Designing a minibinder against an oomycete sulfhydryl oxidase

The starting design was a helical minibinder of 91 residues, modelled against a sulfhydryl oxidase from Oomycota, or possibly one domain of that enzyme. Nothing was measured in the laboratory: all structures and effects on binding are predictions.

Target sequence: MFPFTSKEVEKKEQECPLNRETLGSATWSLLHTMGLAYPDKPSPEYQAKTRVFMETLALLYPCGHCAEDFQKEVAKSPPRVSSRTSLSMWLCEQHNLVSVKLNKPTFECTMEKLEERWWTGKPGCHEGDDA

Starting binder sequence: QTAAEQQEAEMRVDLAMILIRAAGKNSPASQKLLELARASAETPPEELFAGIREVQKLIGDSEKIDAAYRELEPYGYSKEEIERLRRQVGQ

Computed backbone of the complex, before any changes:
Amino acid sequence: MFPFTSKEVEKKEQECPLNRETLGSATWSLLHTMGLAYPDKPSPEYQAKTRVFMETLALLYPCGHCAEDFQKEVAKSPPRVSSRTSLSMWLCEQHNLVSVKLNKPTFECTMEKLEERWWTGKPGCHEGDDA
Amino acid sequence: QTAAEQQEAEMRVDLAMILIRAAGKNSPASQKLLELARASAETPPEELFAGIREVQKLIGDSEKIDAAYRELEPYGYSKEEIERLRRQVGQ
């Protein structure tokens, strides 16, 4: 009988909740992906729902002062939801505002760079993910 | 009605950001326009138009300015909407 090997010997990594930094990174990954999947010509209803989603996310985000900062920025510069390009640019700008506050590098906000980073990826990414 | 006004407000900000990229972010005119665009909900349209005009003066090159307005087409704005915005900026 062969012993049960690789799974039993595999060093178990402790599964922990995301910390603030990792949660933030995952949230931006979701938002940018939503922006790049957004319709080029969204209906007025789709635009309204997207605006509400962004505003509600800012309200409910589970980091109190992070949420307060984002709420202020969203109120001053409302989500631009009239097209995929408008929303993607707005998200990139909001992300850069956060990066500056956290003393992190900013991103070049062009559709080409955003698509490479969050949608198409560099060569080798998503090779098994084609529809 | 309100949807149309929101779309026009978005187009003004989209244009402002395009022009800032074309002019470069380091000039006082670009920084002022960026400040206005980042507070667009509180900025009267005429004040945003004035900021846009100052950045257009900084660019100076009419072909670059024309290209900036054409760049709104991939954003989904119609040529008629873009032309109306350009007239508003000019006045």

The binder's first helix lay against a target loop running from Ser77 to Ser83. From this helix, Glu10 formed a salt bridge with target Arg51, rested against Arg80, and hydrogen bonded to the backbone of Val81 and Ser82 and to the Ser82 side chain. Binder Asp14 paired with target Arg80 and hydrogen bonded to Ser86. Binder Gln6, Val13 and Met17 met target Arg51, Arg80 and Glu93, respectively.

In the binder's second helix, Arg38 lay against target Leu97, while Ser40 and Ala41 made backbone hydrogen bonds with target Lys76, Ala41 also touching Pro78. From the fourth helix, binder Tyr75 covered target Thr85, Ser86 and Met89 and made a backbone hydrogen bond to Ser83. Binder Tyr77, in the following loop, hydrogen bonded to target Ser82.

Each step made substitutions in the binder and compared the result with the reference, meaning the best design so far, initially the starting one.

Step 1 combined Asp14Tyr with Arg38Gln, and computed binding went down sharply. The variant could not be placed reliably on the target. Tyrosine is bulky and lacks the negative charge that paired Asp14 with target Arg80, while glutamine offers a shorter chain to lay against target Leu97. Either could have contributed.

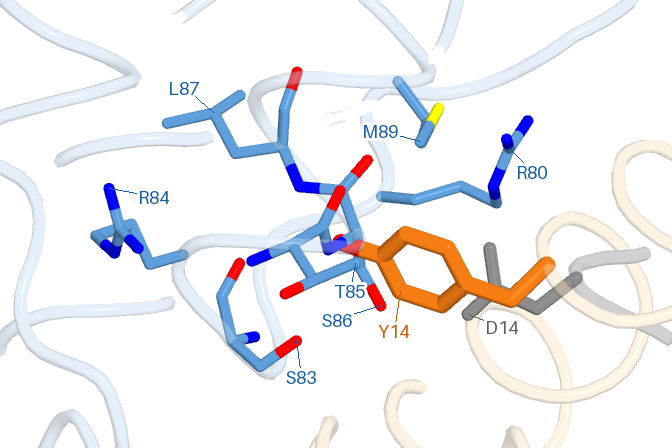
Asp14Tyr overlaid on the reference pose near target Arg80 and Ser86, with the old side chain gray, the new one orange and target residues blue. Here and below, any dashes link polar atoms that lie close in one sampled model; some don't hold up in repeat predictions, and the text doesn't count them.

In step 2, Glu10Tyr, Arg21Ala and Ser40Leu left computed binding about level, so the reference stayed. Tyr10 gave up the salt bridge to target Arg51, but spread along the loop from Pro79 to Ser82 and hydrogen bonded to the Pro79 backbone. This broader packing may have compensated for the lost charge. Leu40 kept the bond to target Lys76, which needs only backbone atoms. Ala21 lost a faint contact with target Cys109, and binder Ala41 came away from Pro78.

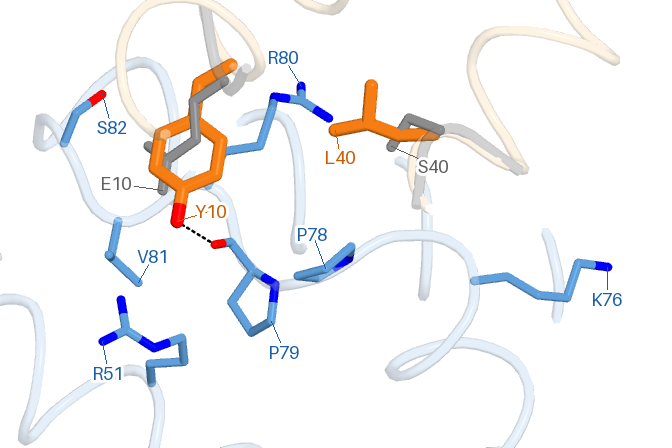
Glu10Tyr and Ser40Leu with target Arg51, Lys76 and Pro78 to Ser82.

Asp14His and Arg38Thr made up step 3, which brought a large drop in computed binding. No dependable pose emerged. Histidine can hydrogen bond, but it cannot supply an acid for target Arg80, and threonine has little reach toward Leu97. The same positions had changed together in step 1, so their effects remained entangled.

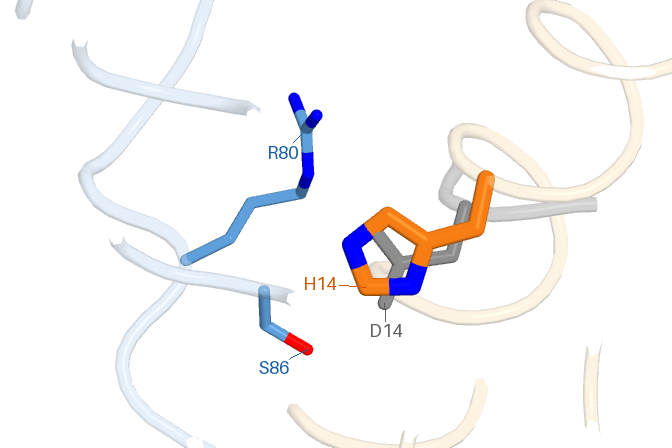
Asp14His beside target Arg80 and Ser86.

Step 4 tried Val13Tyr, Asp14Asn and Ser40Ile. Computed binding went far down, and the placement was again uncertain. Asparagine is nearly the shape of aspartate but is neutral, and this time binder Arg38 was untouched, which strengthened the case that charge mattered at position 14. However, a large ring replacing Val13 beside target Arg80, or a branched side chain at position 40, could also have disturbed the fit.

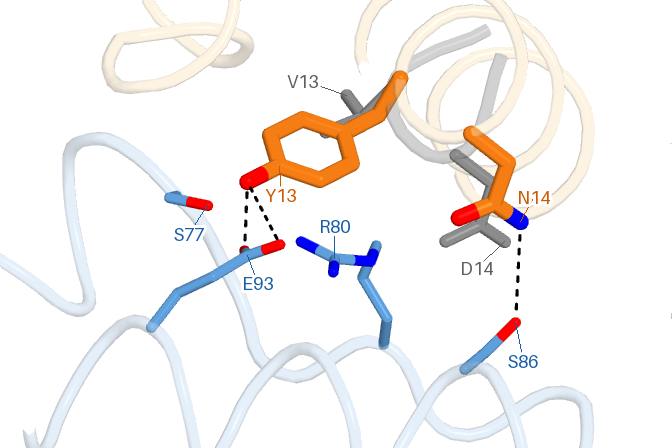
Val13Tyr and Asp14Asn with target Ser77, Arg80, Ser86 and Glu93.

With Gln7Met, Met17Arg and Ala39Leu in step 5, computed binding fell steeply. Arg17 kept the packing against target Glu93 and added a salt bridge to it, but also brought positive charge close to target Arg80. That repulsion may have outweighed the new pairing, a reminder to check all the neighbours of an added charge. Leu39 made fuller contact with target Lys76, while Met7 lost the slight touch Gln7 had made with Ser82.

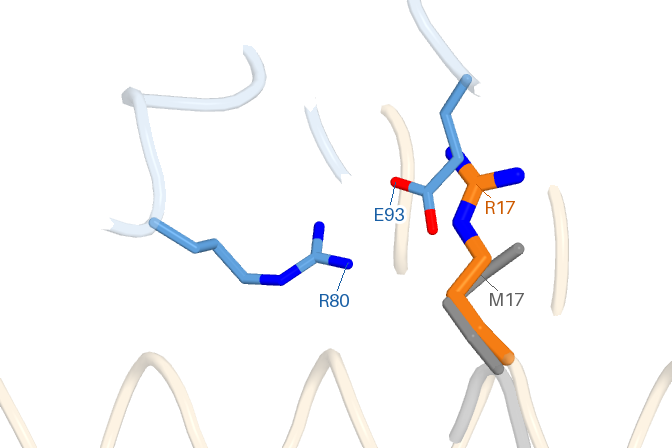
Met17Arg with target Arg80 and Glu93.

Step 6 paired Glu10Thr with Glu42Arg and sent computed binding far down, leaving no trustworthy complex. Threonine is probably too short to reproduce either the glutamate's hydrogen bonds to the target loop or the tyrosine's packing in step 2. Binder Glu42 had only grazed target Lys76, but reversing its charge near a lysine may have added a penalty.

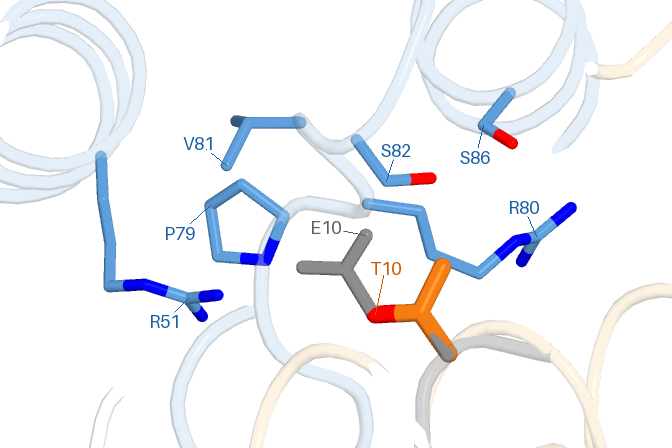
Glu10Thr with target Arg51 and Pro79 to Ser82.

Lys25Glu and Ser78Thr followed in step 7, and computed binding went up by a large margin. This variant became the reference. Both positions were in binder loops, and neither held a lasting contact with the target before or after, so direct contacts did not explain the gain. An effect on loop shape or overall charge was possible. In this model, binder Tyr77 hydrogen bonded to target Ser86, and Glu10 held the loop without its salt bridge to Arg51.

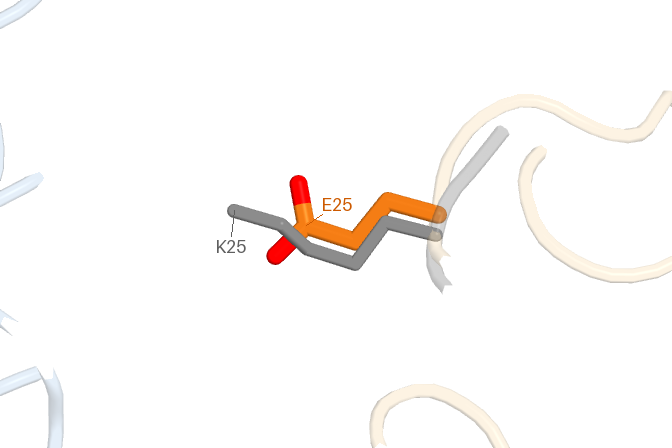
Lys25Glu, with no target residue near enough to be drawn.

Step 8 introduced Val13Ile and Tyr77Phe into the new reference. Computed binding went down. Ile13 rested against target Arg80 much as valine had. Phe77, lacking the hydroxyl, lost the hydrogen bond to target Ser86 and leaned on Ser82 instead, while binder Pro74 gained a backbone bond to Thr85. The missing hydroxyl was a plausible cause, though the extra bulk at position 13 was not tested separately.

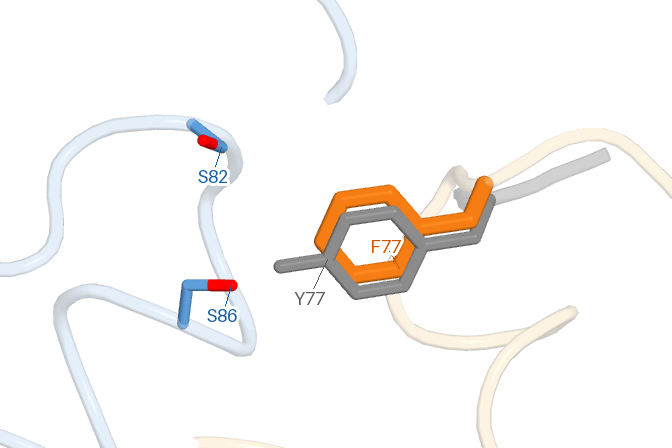
Tyr77Phe beside target Ser82 and Ser86.

In step 9, Ala37Trp and Pro74Leu lowered computed binding greatly. Where Ala37 had just brushed target Ser77, the tryptophan lay against Glu93, and binder Met17 lost its own contact there, suggesting that the ring displaced it. Binder Tyr77 also lost its bond to target Ser86. A backbone hydrogen bond from Leu74 to target Thr85 and a salt bridge from binder Arg38 to target Glu73 appeared, but evidently did not compensate.

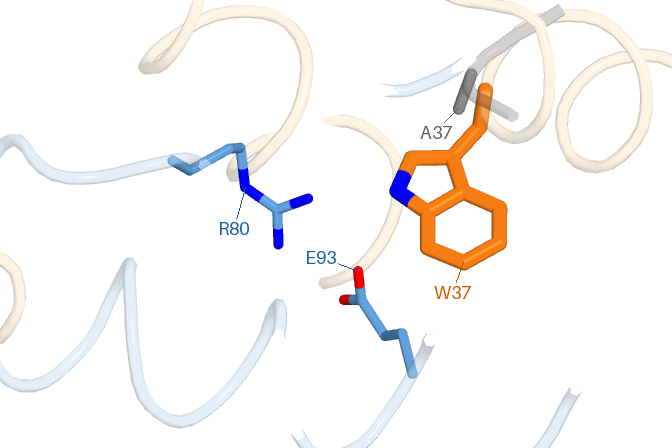
Ala37Trp with target Arg80 and Glu93.

Gln6Arg, Asp14Pro and Glu42Leu were step 10, and computed binding went down heavily. The model found no convincing arrangement. Proline removed the acid facing target Arg80 and, having no backbone NH, probably strained the first helix. Arg6 put a positive charge where glutamine had hydrogen bonded to target Arg51, and Leu42 removed an acid near Lys76.

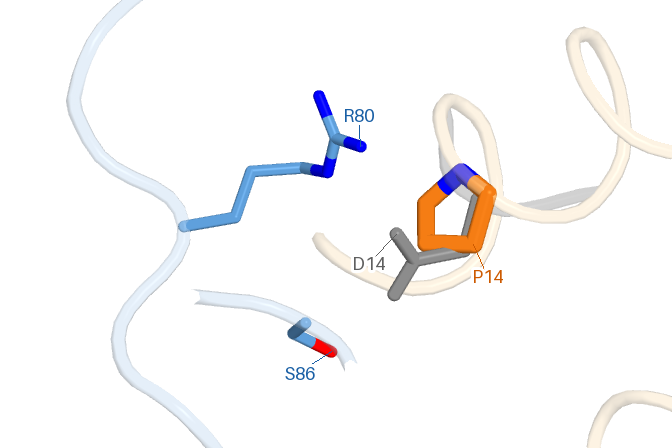
Asp14Pro overlaid on the reference pose, with target Arg80 and Ser86.

For Ala37Lys and Ala41Pro, in step 11, computed binding declined. Lys37 gained a hydrogen bond to target Ser77 and a salt bridge with Glu93, but sat near the like-charged Arg80, as Arg17 had in step 5. Pro41 still touched target Pro78, yet the backbone bonds from positions 40 and 41 to Lys76 both disappeared. Binder Arg38 left target Leu97 for Glu73, coming close to the positive Lys76. Binder Tyr77 lost its bond to Ser86, and binder Ala3 touched target Pro44. The pattern suggested that the second helix had shifted.

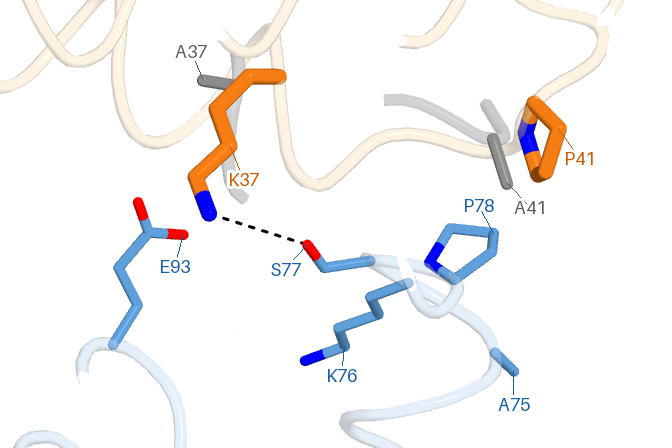
Ala41Pro and Ala37Lys with target Lys76, Ser77, Pro78 and Glu93.

Step 12 made Glu10Ala and Arg38Lys, and computed binding dropped a long way. Lys38 preserved the contact with target Leu97. Ala10 still touched target Arg80 but lost every hydrogen bond to Val81 and Ser82, making it the likelier cause. New contacts from binder Gln6, Pro74 and Tyr77 to target Arg51, Thr85 and Ser82, respectively, did not rescue the design.

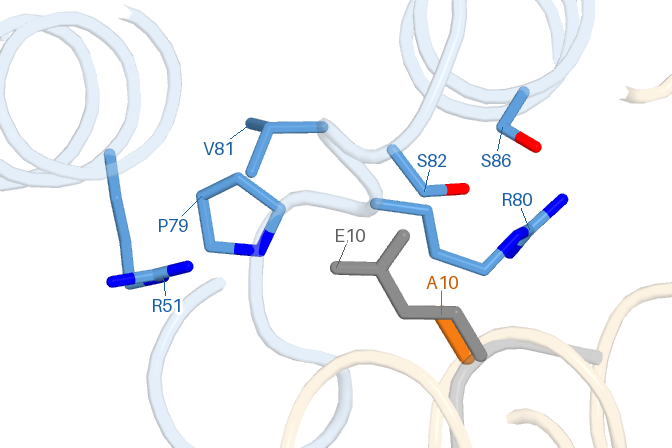
Glu10Ala with target Arg51 and Pro79 to Ser82.

When step 13 brought in Glu10Lys, Met17Ile and Ala39Leu, computed binding went down markedly. There was no credible pose to inspect. Lysine cannot accept hydrogen bonds from the loop backbone, and it would place positive charge near target Arg51 and Arg80. The shorter, branched Ile17 near target Glu93 and the larger Leu39 near Lys76 may have shared the blame.

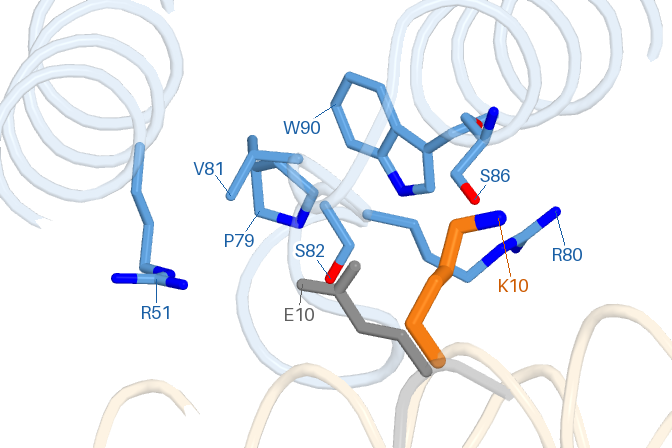
Glu10Lys overlaid on the reference pose, with target Arg51, Arg80, Val81 and Ser82.

Step 14 combined Gln31Lys, Ala39Ser and Pro74Glu. Computed binding went up, and the variant replaced the reference. Lys31 stayed clear of the target, and Ser39 only skimmed target Lys76, as alanine had. Glu74 made a backbone hydrogen bond to target Thr85, while binder Gln6 and Tyr77 packed against target Arg51 and Ser82. Removing proline may have eased the fourth helix, but Leu74 had made the same bond in step 9, when computed binding fell. The credit therefore belonged to the combination.

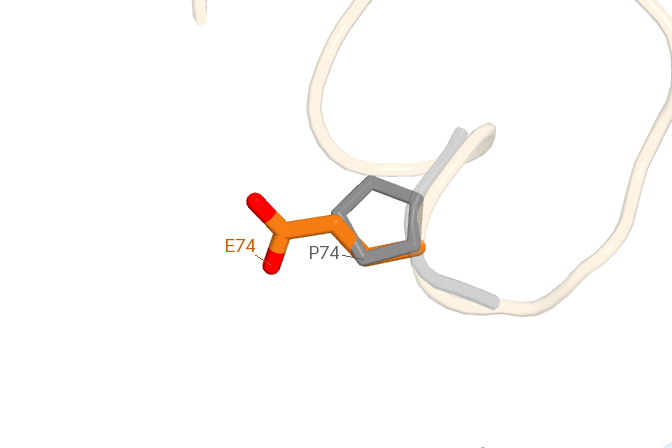
Pro74Glu, with no target residue near enough to be drawn.

Ser39Pro and Glu42Asp, in step 15, produced a steep fall in computed binding, and the binder's position became unclear. Both original residues had made only glancing contact with target Lys76, but they flanked the backbone bonds made by Ser40 and Ala41. Proline disrupts helices, and aspartate favors them less than glutamate does, so distortion of this segment was a reasonable explanation.

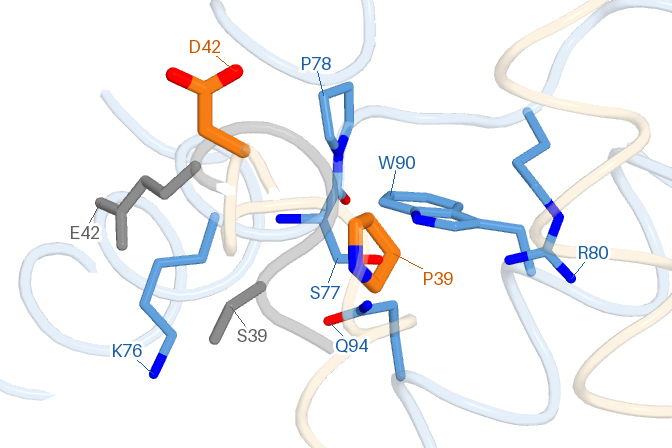
Ser39Pro and Glu42Asp overlaid on the reference pose, with target Lys76, Ser77 and Pro78.

Step 16 tested Arg21Ala, Ala37Leu and Tyr75Leu. Computed binding went well down, with no reliable model of the complex. Leucine probably could not match the tyrosine ring's coverage of target Thr85, Ser86 and Met89. Arg21Ala had been tolerated in the combination of step 2, but Leu37 remained suspect, since both earlier enlargements at that position had accompanied losses.

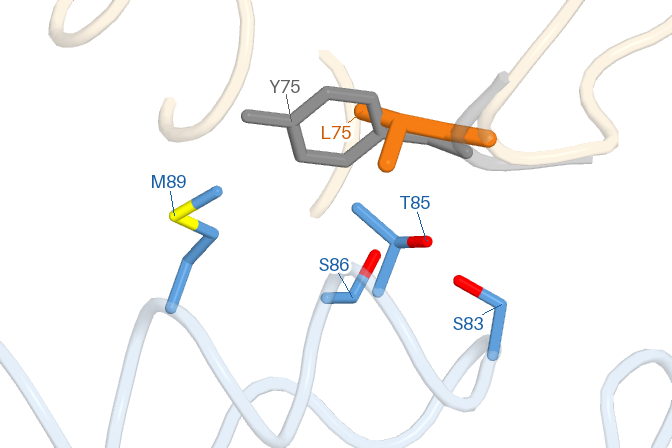
Tyr75Leu overlaid on the reference pose, with target Ser83, Thr85, Ser86 and Met89.

In step 17, Gln6Glu, Asp14Tyr and Arg38Trp drove computed binding far down and left the pose unresolved. Glu6 could in principle pair with target Arg51, but any benefit was hidden. Tyr14 again removed the acid facing target Arg80, and Trp38 put a rigid ring where a flexible chain had met Leu97.

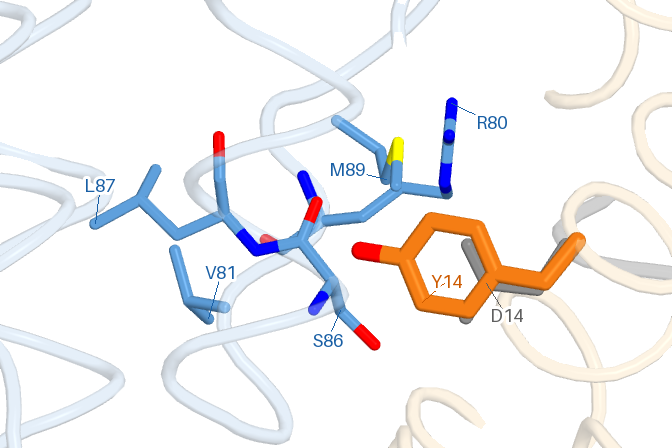
Asp14Tyr overlaid on the reference pose, with target Arg80, Ser86 and Met89.

The best design overall came from step 14 and carried Lys25Glu, Gln31Lys, Ala39Ser, Pro74Glu and Ser78Thr. Its computed binding was far above that of the start, and its interface was predicted with confidence, including the salt bridge from binder Glu10 to target Arg51.

Final binder sequence: QTAAEQQEAEMRVDLAMILIRAAGENSPASKKLLELARSSAETPPEELFAGIREVQKLIGDSEKIDAAYRELEEYGYTKEEIERLRRQVGQ

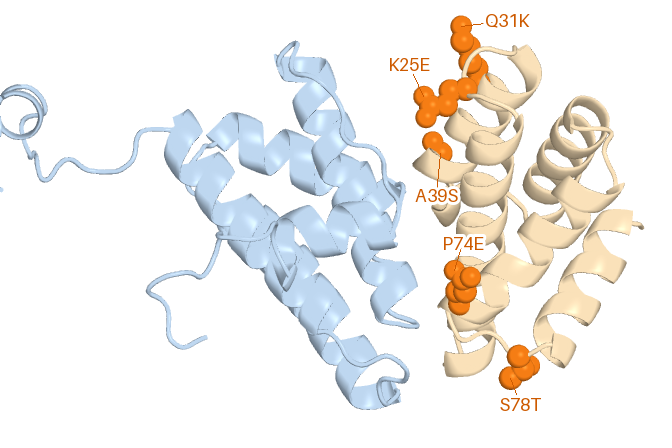
The final complex, with the target pale blue, the binder pale orange and the side chains that differ from the start as orange spheres.

Since substitutions always came in groups, the lessons are inferences. Above all, the predictions favored aspartate at binder position 14, facing target Arg80 and Ser86, since every variant lacking it lost its pose. At position 10 they favored a side chain able to engage the target loop around Val81 and Ser82: glutamate, or possibly tyrosine, rather than a short or positive residue. They also favored keeping Tyr75 over target Thr85 to Met89, Tyr77 near the serines, and an undistorted backbone at positions 40 and 41 against target Lys76. Gln6, Val13, Met17 and Arg38 were retained as supporting contacts, with less clear evidence for each.

The predictions disfavored positive charge near target Arg80, even when it paired with Glu93, as well as bulk at binder position 37 and new prolines in the contacting helices. For this target, they favored preserving the central contacts and seeking gains at the rim of the interface and in the binder's loops.